# Tuning a minibinder against Protein C10

The target is Protein C10 from Clupeocephala, a group of bony fishes, and the sequence used may be one domain of it.

Target sequence: MASAPAQQPTLTIEQARVVLSEVIQAFSVPENAARMEEARESACNDMGKMLQLVLPVATQIQQEVIKAYGFNNEGEGVLKFARLVKMYESQDPEIAAMSVKLKSLLLPPLSTPPIGGGIPAS

The site is mostly helical, with a leucine-rich surface bordered by polar and charged residues. A 63-residue minibinder lays two helices against it.

Starting binder: SPPSEEVKRRIRKIIREAIIIVELLFILYMDPMDPEERRKVMRYARRFIRNVIKEIREILEAQ

Modelled complex:
């Protein structure tokens, strides 16, 4: 059914804005900032290691915030939250801006070209 | 030799977590309107998956 509400949002757009703000602020908590810095140092600018070492820490920080709002703990709750934010960011410029901010906290920008004319093209 | 139940459980957990990481990468960074970004994301996902497979192989060799 094209008009059926196939998904019922766990949060309203206003609630999602509040939770997303809290998630972003959690990365500024000194303990969490230290955890992220340590993971980034261990990854040594290797994107494969970034996905193995940094993103799991970021996921844990997000989990600690969003579980209070009905998202399952562990990574599945983070996926549901990410999909909810994705749905709302097309409707709300403030959520879109916070989503960009969150992405910059998780991983370095993927679209930044390397200096030296594409040497790591493969 | 066949892996123990503990080893099987550990491998299933690694696979499930890897799937979550790849899906999160796609949700956050895949832009269907930007083919260059899509190609970069796919390259990063492939490298990550290769590393996961290597980890699983090492666990099975140690069993």
């Amino acid at each position: 059914m094209a008009s059926a509400p196939a998904q019922q949002p766990t949060l309203t757009i206003e609630q999602a804005r509040v939770v997303l703000s809290e998630v972003i602020q959690a990365f500024s908590v000194p303990e969490n900032a230290a955890r992220m810095e340590e993971a980034r140092e261990s990854a040594c600018n290797d994107m494969g290691k970034m996905l193995q070492l940094v993103l799991p820490v970021a996921t844990q920080i997000q989990q600690e915030v969003i579980k209070a709002y009905g998202f399952n703990n562990e990574g599945e709750g983070v996926l549901k939250f990410a999909r909810l934010v994705k749905m709302y960011e097309s409707q709300d410029p403030e959520i879109a801006a916070m989503s960009v901010k969150l992405k910059s906290l998780l991983l370095p920008p993927l679209s930044t070209p390397p200096i030296g004319g594409g040497i790591p093209a493969s | 030799s066949p892996p123990s139940e503990e080893v099987k459980r550990r491998i299933r957990k690694i696979i499930r977590e890897a799937i979550i990481i790849v899906e999160l990468l796609f949700i956050l960074y895949m832009d269907p309107m930007d083919p260059e970004e899509r190609r970069k994301v796919m390259r990063y996902a492939r490298r990550f998956i290769r590393n996961v497979i290597k980890e699983i192989r090492e666990i099975l060799e140690a069993q």

All structures here are computed, and every verdict on binding comes from those predicted interfaces rather than from measurement. Each mutant edits the parent, the best binder so far, and its edits carry forward only if it becomes the new parent.

## 1. N to Y at position 51

Binder N51, on helix 2, only grazes target G48 and Q52. The predicted consequence of the edit is preserved binding. Y51 rests against both and hydrogen-bonds to target D46, but these added contacts bring no clear advantage, so the parent stays.

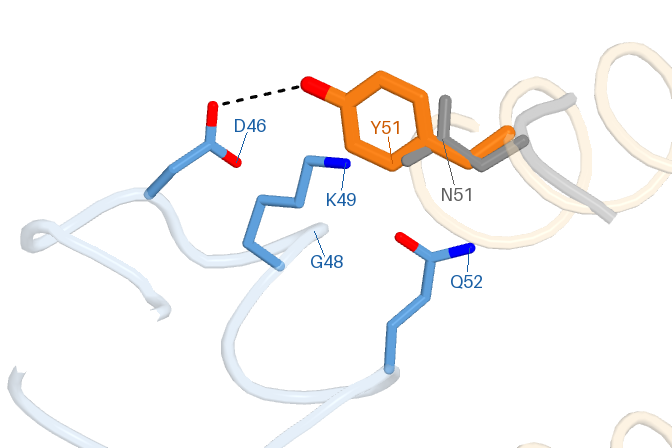
N to Y at position 51 near target D46, G48 and Q52, with the old side chain gray, the new one orange and target residues blue. Throughout, dashed lines are the polar contacts of just the one model drawn; the description keeps to bonds found in a majority of the models.

## 2. E to Y at position 23

Binder E23, on helix 1, touches target L79 and forms a salt bridge with R83. If tested, this mutant should come out behind the parent. Tyrosine keeps the L79 contact but loses the charge pair, the likely cost. Binder I27 also loses its backbone hydrogen bond to target K86.

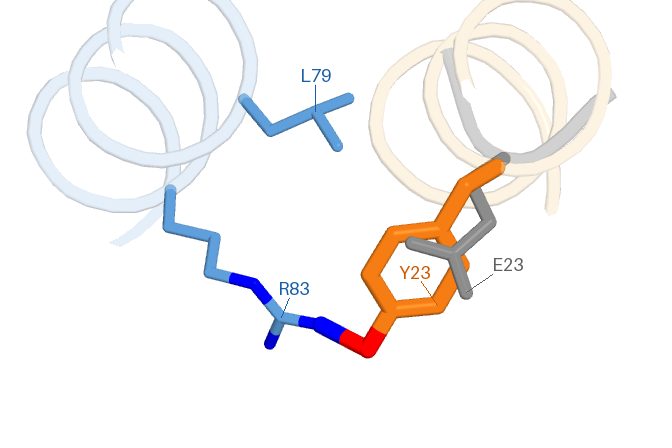
E to Y at position 23, beside target L79 and R83.

## 3. I to W at position 21, Y to V at position 44

Binder I21, on helix 1, meets target L55 and P56, while Y44, on helix 2, meets target M47 and L110. After both edits, predicted affinity is lower. W21 adds target T59, V44 trades L110 for L51, and the bond from binder I27 to target K86 disappears. Either edit could be responsible.

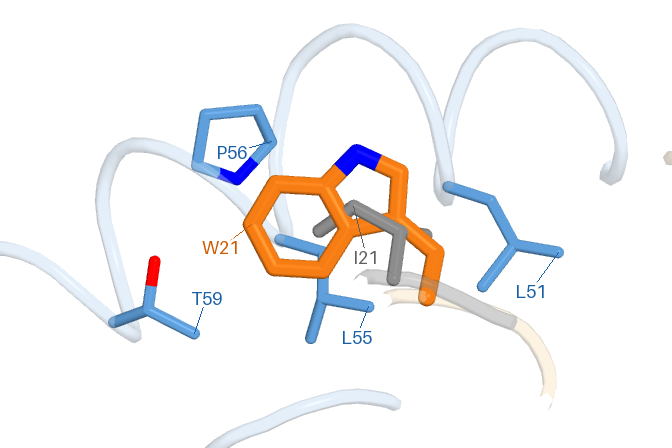
I to W at position 21, beside target L55, P56 and T59.

## 4. Y to T at position 44

Binder Y44 lies against target M47 and L110. Compared with the parent, this mutant is predicted to be far worse. It has no reliable modelled pose, so new contacts are unknown. Small, polar threonine probably cannot cover the nonpolar patch beneath the ring.

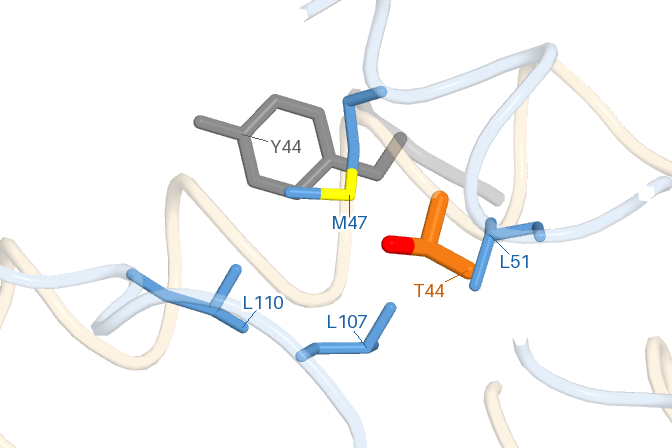
Y to T at position 44, laid onto the parent's pose near target M47 and L110.

## 5. R to V at position 47

Binder R47, on helix 2, forms a salt bridge with target D46 and touches G48. The predicted consequence is greatly weakened binding, with no dependable pose. Valine's short, branched, nonpolar side chain may suit neither the helix nor this polar edge.

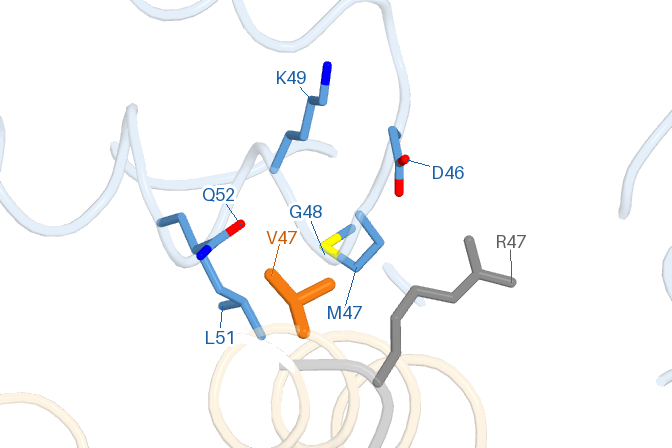
R to V at position 47, laid onto the parent's pose near target D46 and G48.

## 6. I to Y at position 27

Binder I27, on helix 1, nestles against target L79, A82 and R83, with a backbone hydrogen bond to K86. In a test, this mutant should trail the parent. Y27 merely leans on K86, suggesting that the ring cannot fit where isoleucine sits.

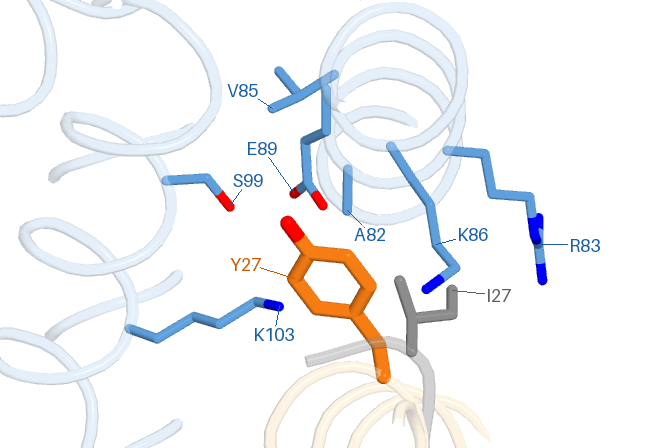
I to Y at position 27, near target A82, R83 and K86.

## 7. L to Y at position 25

Binder L25, on helix 1, contacts target L51. After the edit, predicted affinity is higher. Y25 keeps L51 and reaches target L107, so the longer ring probably buries more nonpolar surface. This mutant becomes the parent.

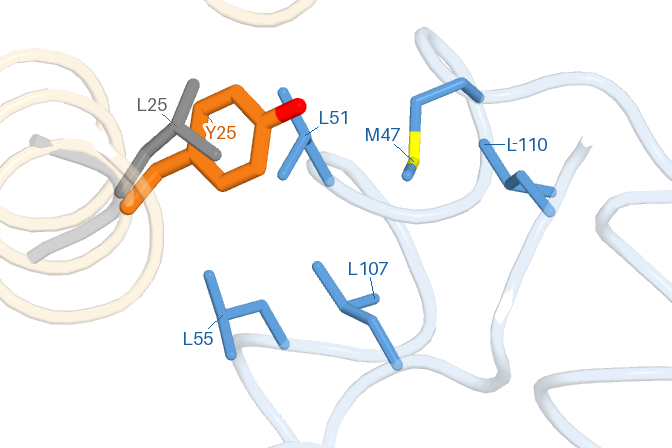
L to Y at position 25, near target L51 and L107.

## 8. L to Y at position 24, E to D at position 55

Binder L24, on helix 1, contacts target L55, V78 and L79, while E55, on helix 2, brushes target Q52. Against the parent, the prediction is better, and both edits carry forward.

Y24 keeps those partners, adds target T59, Q62, A82 and L106, and hydrogen-bonds to Q62. Binder D55 hydrogen-bonds to target Q52. Fuller packing and new polar bonds plausibly help, though neither edit is tested alone.

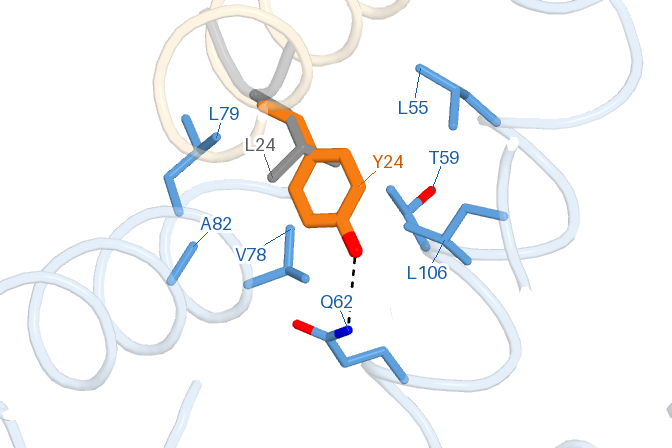
L to Y at position 24, among target L55, T59, Q62, V78 and L106.

## 9. I to M at position 21, Y to I at position 29

Binder I21 touches target L55 and P56. Binder Y29, also on helix 1, contacts target K103 and L107 and hydrogen-bonds to the K103 backbone. The expected consequence is much weaker binding. M21 adds target T59, while I29 touches L107 and L110 but leaves K103, as does the side chain of binder L28. Losing K103 may matter, but the edits' effects cannot be separated.

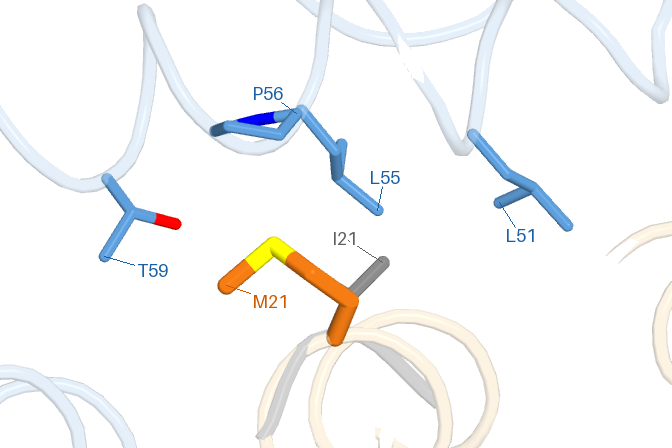
I to M at position 21, beside target L55, P56 and T59.

## 10. L to P at position 28, K to A at position 40

Binder L28, on helix 1, holds target K103 through packing and a backbone hydrogen bond. Binder K40, on helix 2, touches target L110. If tested, this mutant should fall far behind the parent. No trustworthy pose emerges. Proline may disrupt the helix, although removing the lysine could contribute.

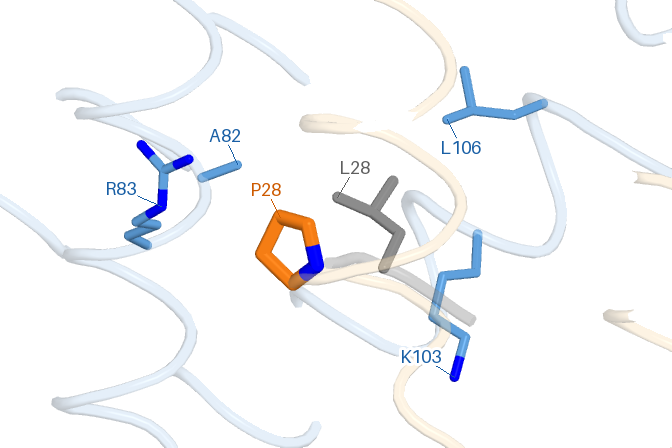
L to P at position 28, laid onto the parent's pose near target K103 and L106.

## 11. N to Y at position 51

In the current parent, N51 skims target G48, K49 and Q52. After the edit, computed affinity is higher, and this mutant becomes the parent. Y51 hydrogen-bonds to target D46 and lies against D46, G48 and K49.

The same edit is neutral in mutant 1. Perhaps binder D55, now engaging target Q52, favors a different placement of the ring.

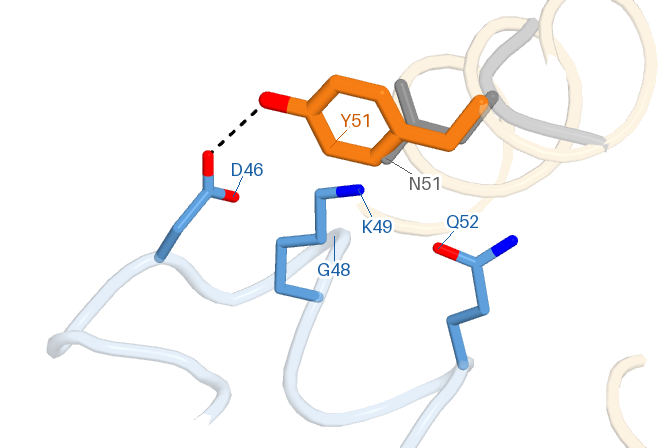
N to Y at position 51, near target D46, G48 and K49.

## 12. L to I at position 28, Y to W at position 29

Binder L28 and Y29 both touch and hydrogen-bond to target K103, and Y29 also meets L107. Mutant and parent are predicted to be about equivalent. I28 shifts its backbone bond to target K86, while W29 loses its hydrogen bond but adds target L106 and L110. Both still touch K103, and gains may offset losses.

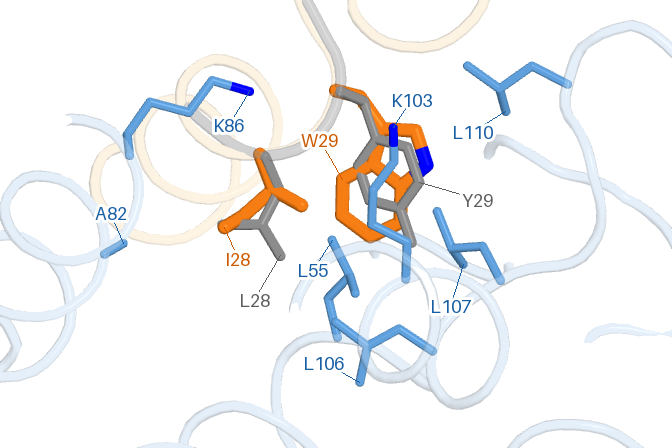
L to I at position 28 and Y to W at position 29, near target K86, K103 and L107.

## 13. Y to W at position 51

Binder Y51 covers target D46, G48 and K49, hydrogen-bonding to D46. The predicted consequence is weakened binding. W51 keeps the bond but no longer packs against D46, and binder R47 loses target G48. The bulkier ring probably fits this edge less snugly.

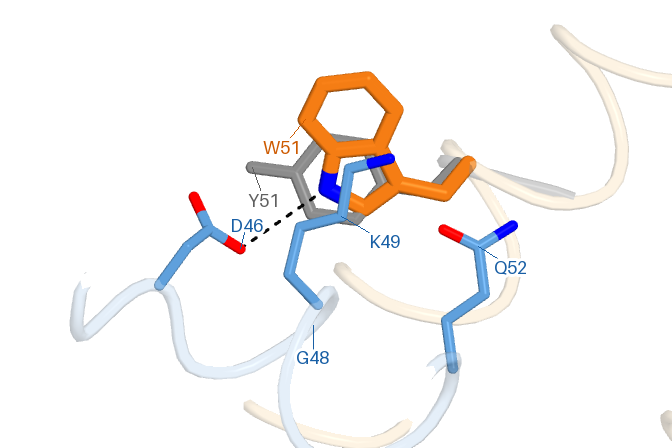
Y to W at position 51, beside target D46, G48 and K49.

## 14. Y to A at position 25

Binder Y25 now spans target L51, L55 and L107. In a test, this mutant should finish far behind the parent. A25 reaches only L51, and binder I27 loses target L79 and R83. Together with mutant 7, this suggests that the position needs enough bulk to bridge the leucines.

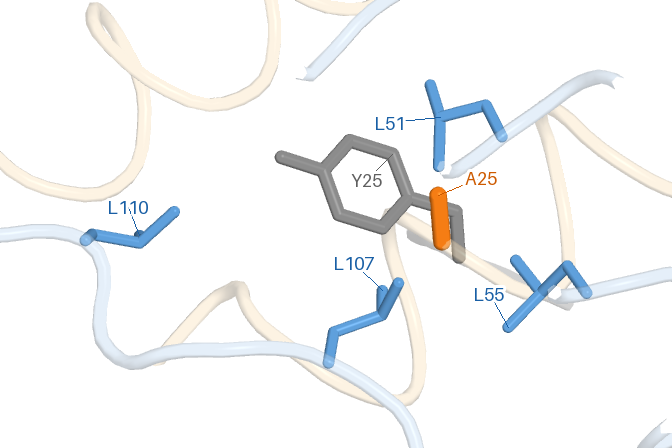
Y to A at position 25, near target L51, L55 and L107.

## 15. Y to E at position 29

Binder Y29 contacts target L107 and K103, bonding to the latter's backbone. After the edit, predicted affinity is about the same. E29 keeps both partners, adds target L110 and forms a salt bridge with K103. That may compensate for the lost hydrogen bond and reduced packing nearby.

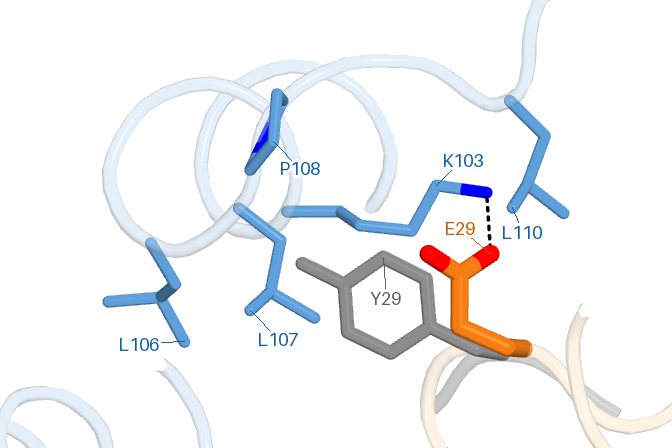
Y to E at position 29, beside target K103, L107 and L110.

## 16. R to Q at position 47

Binder R47 pairs with target D46 and rests on G48. Against the parent, the prediction is roughly level. Q47 makes only glancing contact with target D46, M47 and G48. The salt bridge thus seems dispensable, and valine's poor showing more likely reflects its shape or lack of polarity.

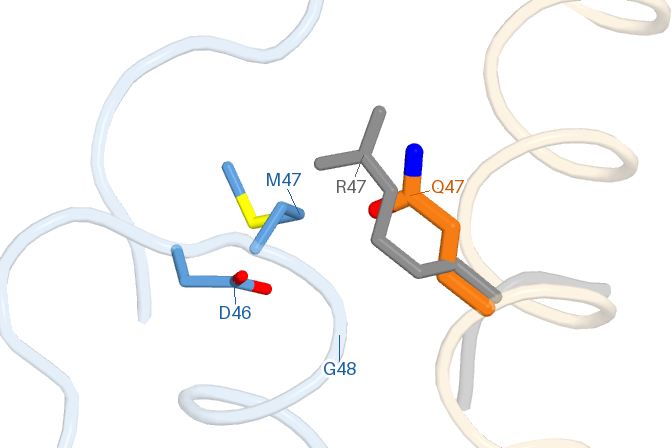
R to Q at position 47, near target D46, M47 and G48.

## 17. I to W at position 27

Binder I27 sits against target L79, A82 and R83 and bonds to K86. The modelled consequence is weaker binding. W27 hydrogen-bonds to the A82 backbone and touches A82, R83 and K86, but loses L79 and the K86 bond. Like tyrosine, it appears too bulky here.

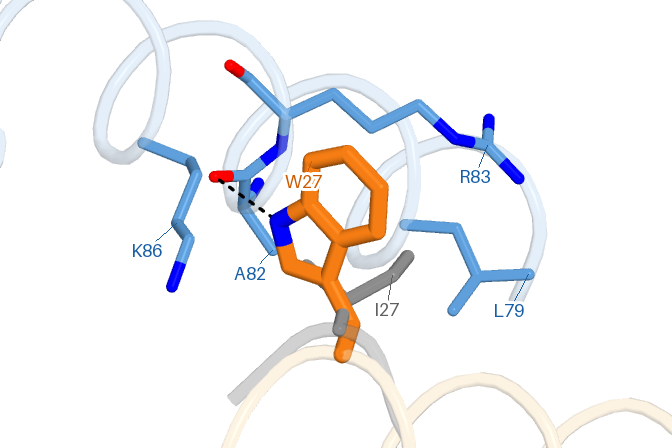
I to W at position 27, among target L79, A82, R83 and K86.

## 18. I to S at position 20, D to N at position 55

Binder I20, on helix 1, covers target G75 and L79, while D55 hydrogen-bonds to target Q52. If tested, this mutant should land far behind the parent. S20 scarcely reaches L79, N55 has no stable partner, and binder I27 loses its bond to target K86. Lost nonpolar packing, lost hydrogen bonds or both could explain the drop.

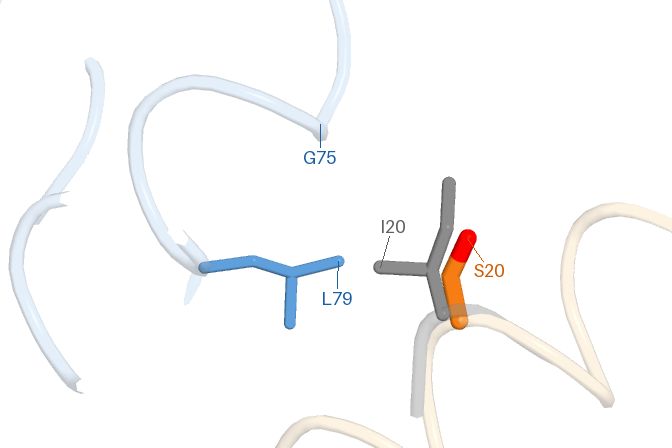
I to S at position 20, beside target G75 and L79.

## What this target wants

The best design is mutant 11, which carries Y24, Y25, Y51 and D55. It has a confidently modelled interface and is predicted to bind far better than the start.

Final binder: SPPSEEVKRRIRKIIREAIIIVEYYFILYMDPMDPEERRKVMRYARRFIRYVIKDIREILEAQ

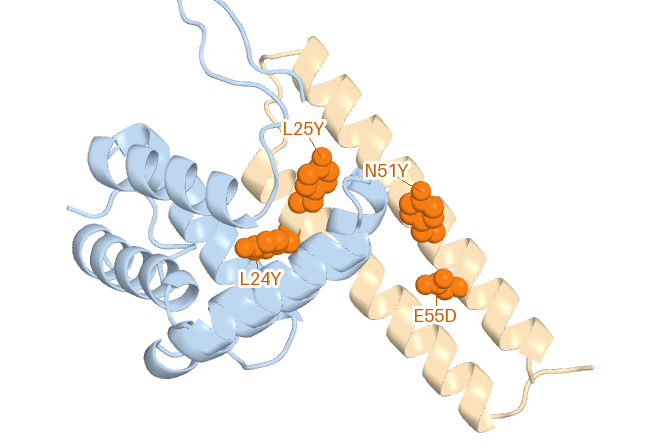
The final complex, with the target pale blue, the binder pale orange and side chains that differ from the start as orange spheres.

On binder helix 1, the predictions favor broad coverage of the target's leucines. Y25 bridges three of them, and Y24, introduced together with D55, combines packing with a hydrogen bond to target Q62. Binder I20, I21 and I27 supply compact nonpolar contacts, and E23 pairs with target R83. Positions 28 and 29 tolerate some change, and in the tolerated mutants residue 29 stays against target K103.

On helix 2, they favor Y44 over target M47 and L110, and Y51 at target D46, with binder D55 engaging target Q52 nearby. Binder F48 covers target L51 and Q52 but is never varied. Position 47 accepts a long polar side chain, charged or neutral.

The predictions argue against large rings at 27, tryptophan at 51, tyrosine at 23, small residues at 25 or 44, and valine at 47. Serine at 20, proline at 28, isoleucine at 29 and longer residues at 21 are also suspect, though each appears only alongside another edit.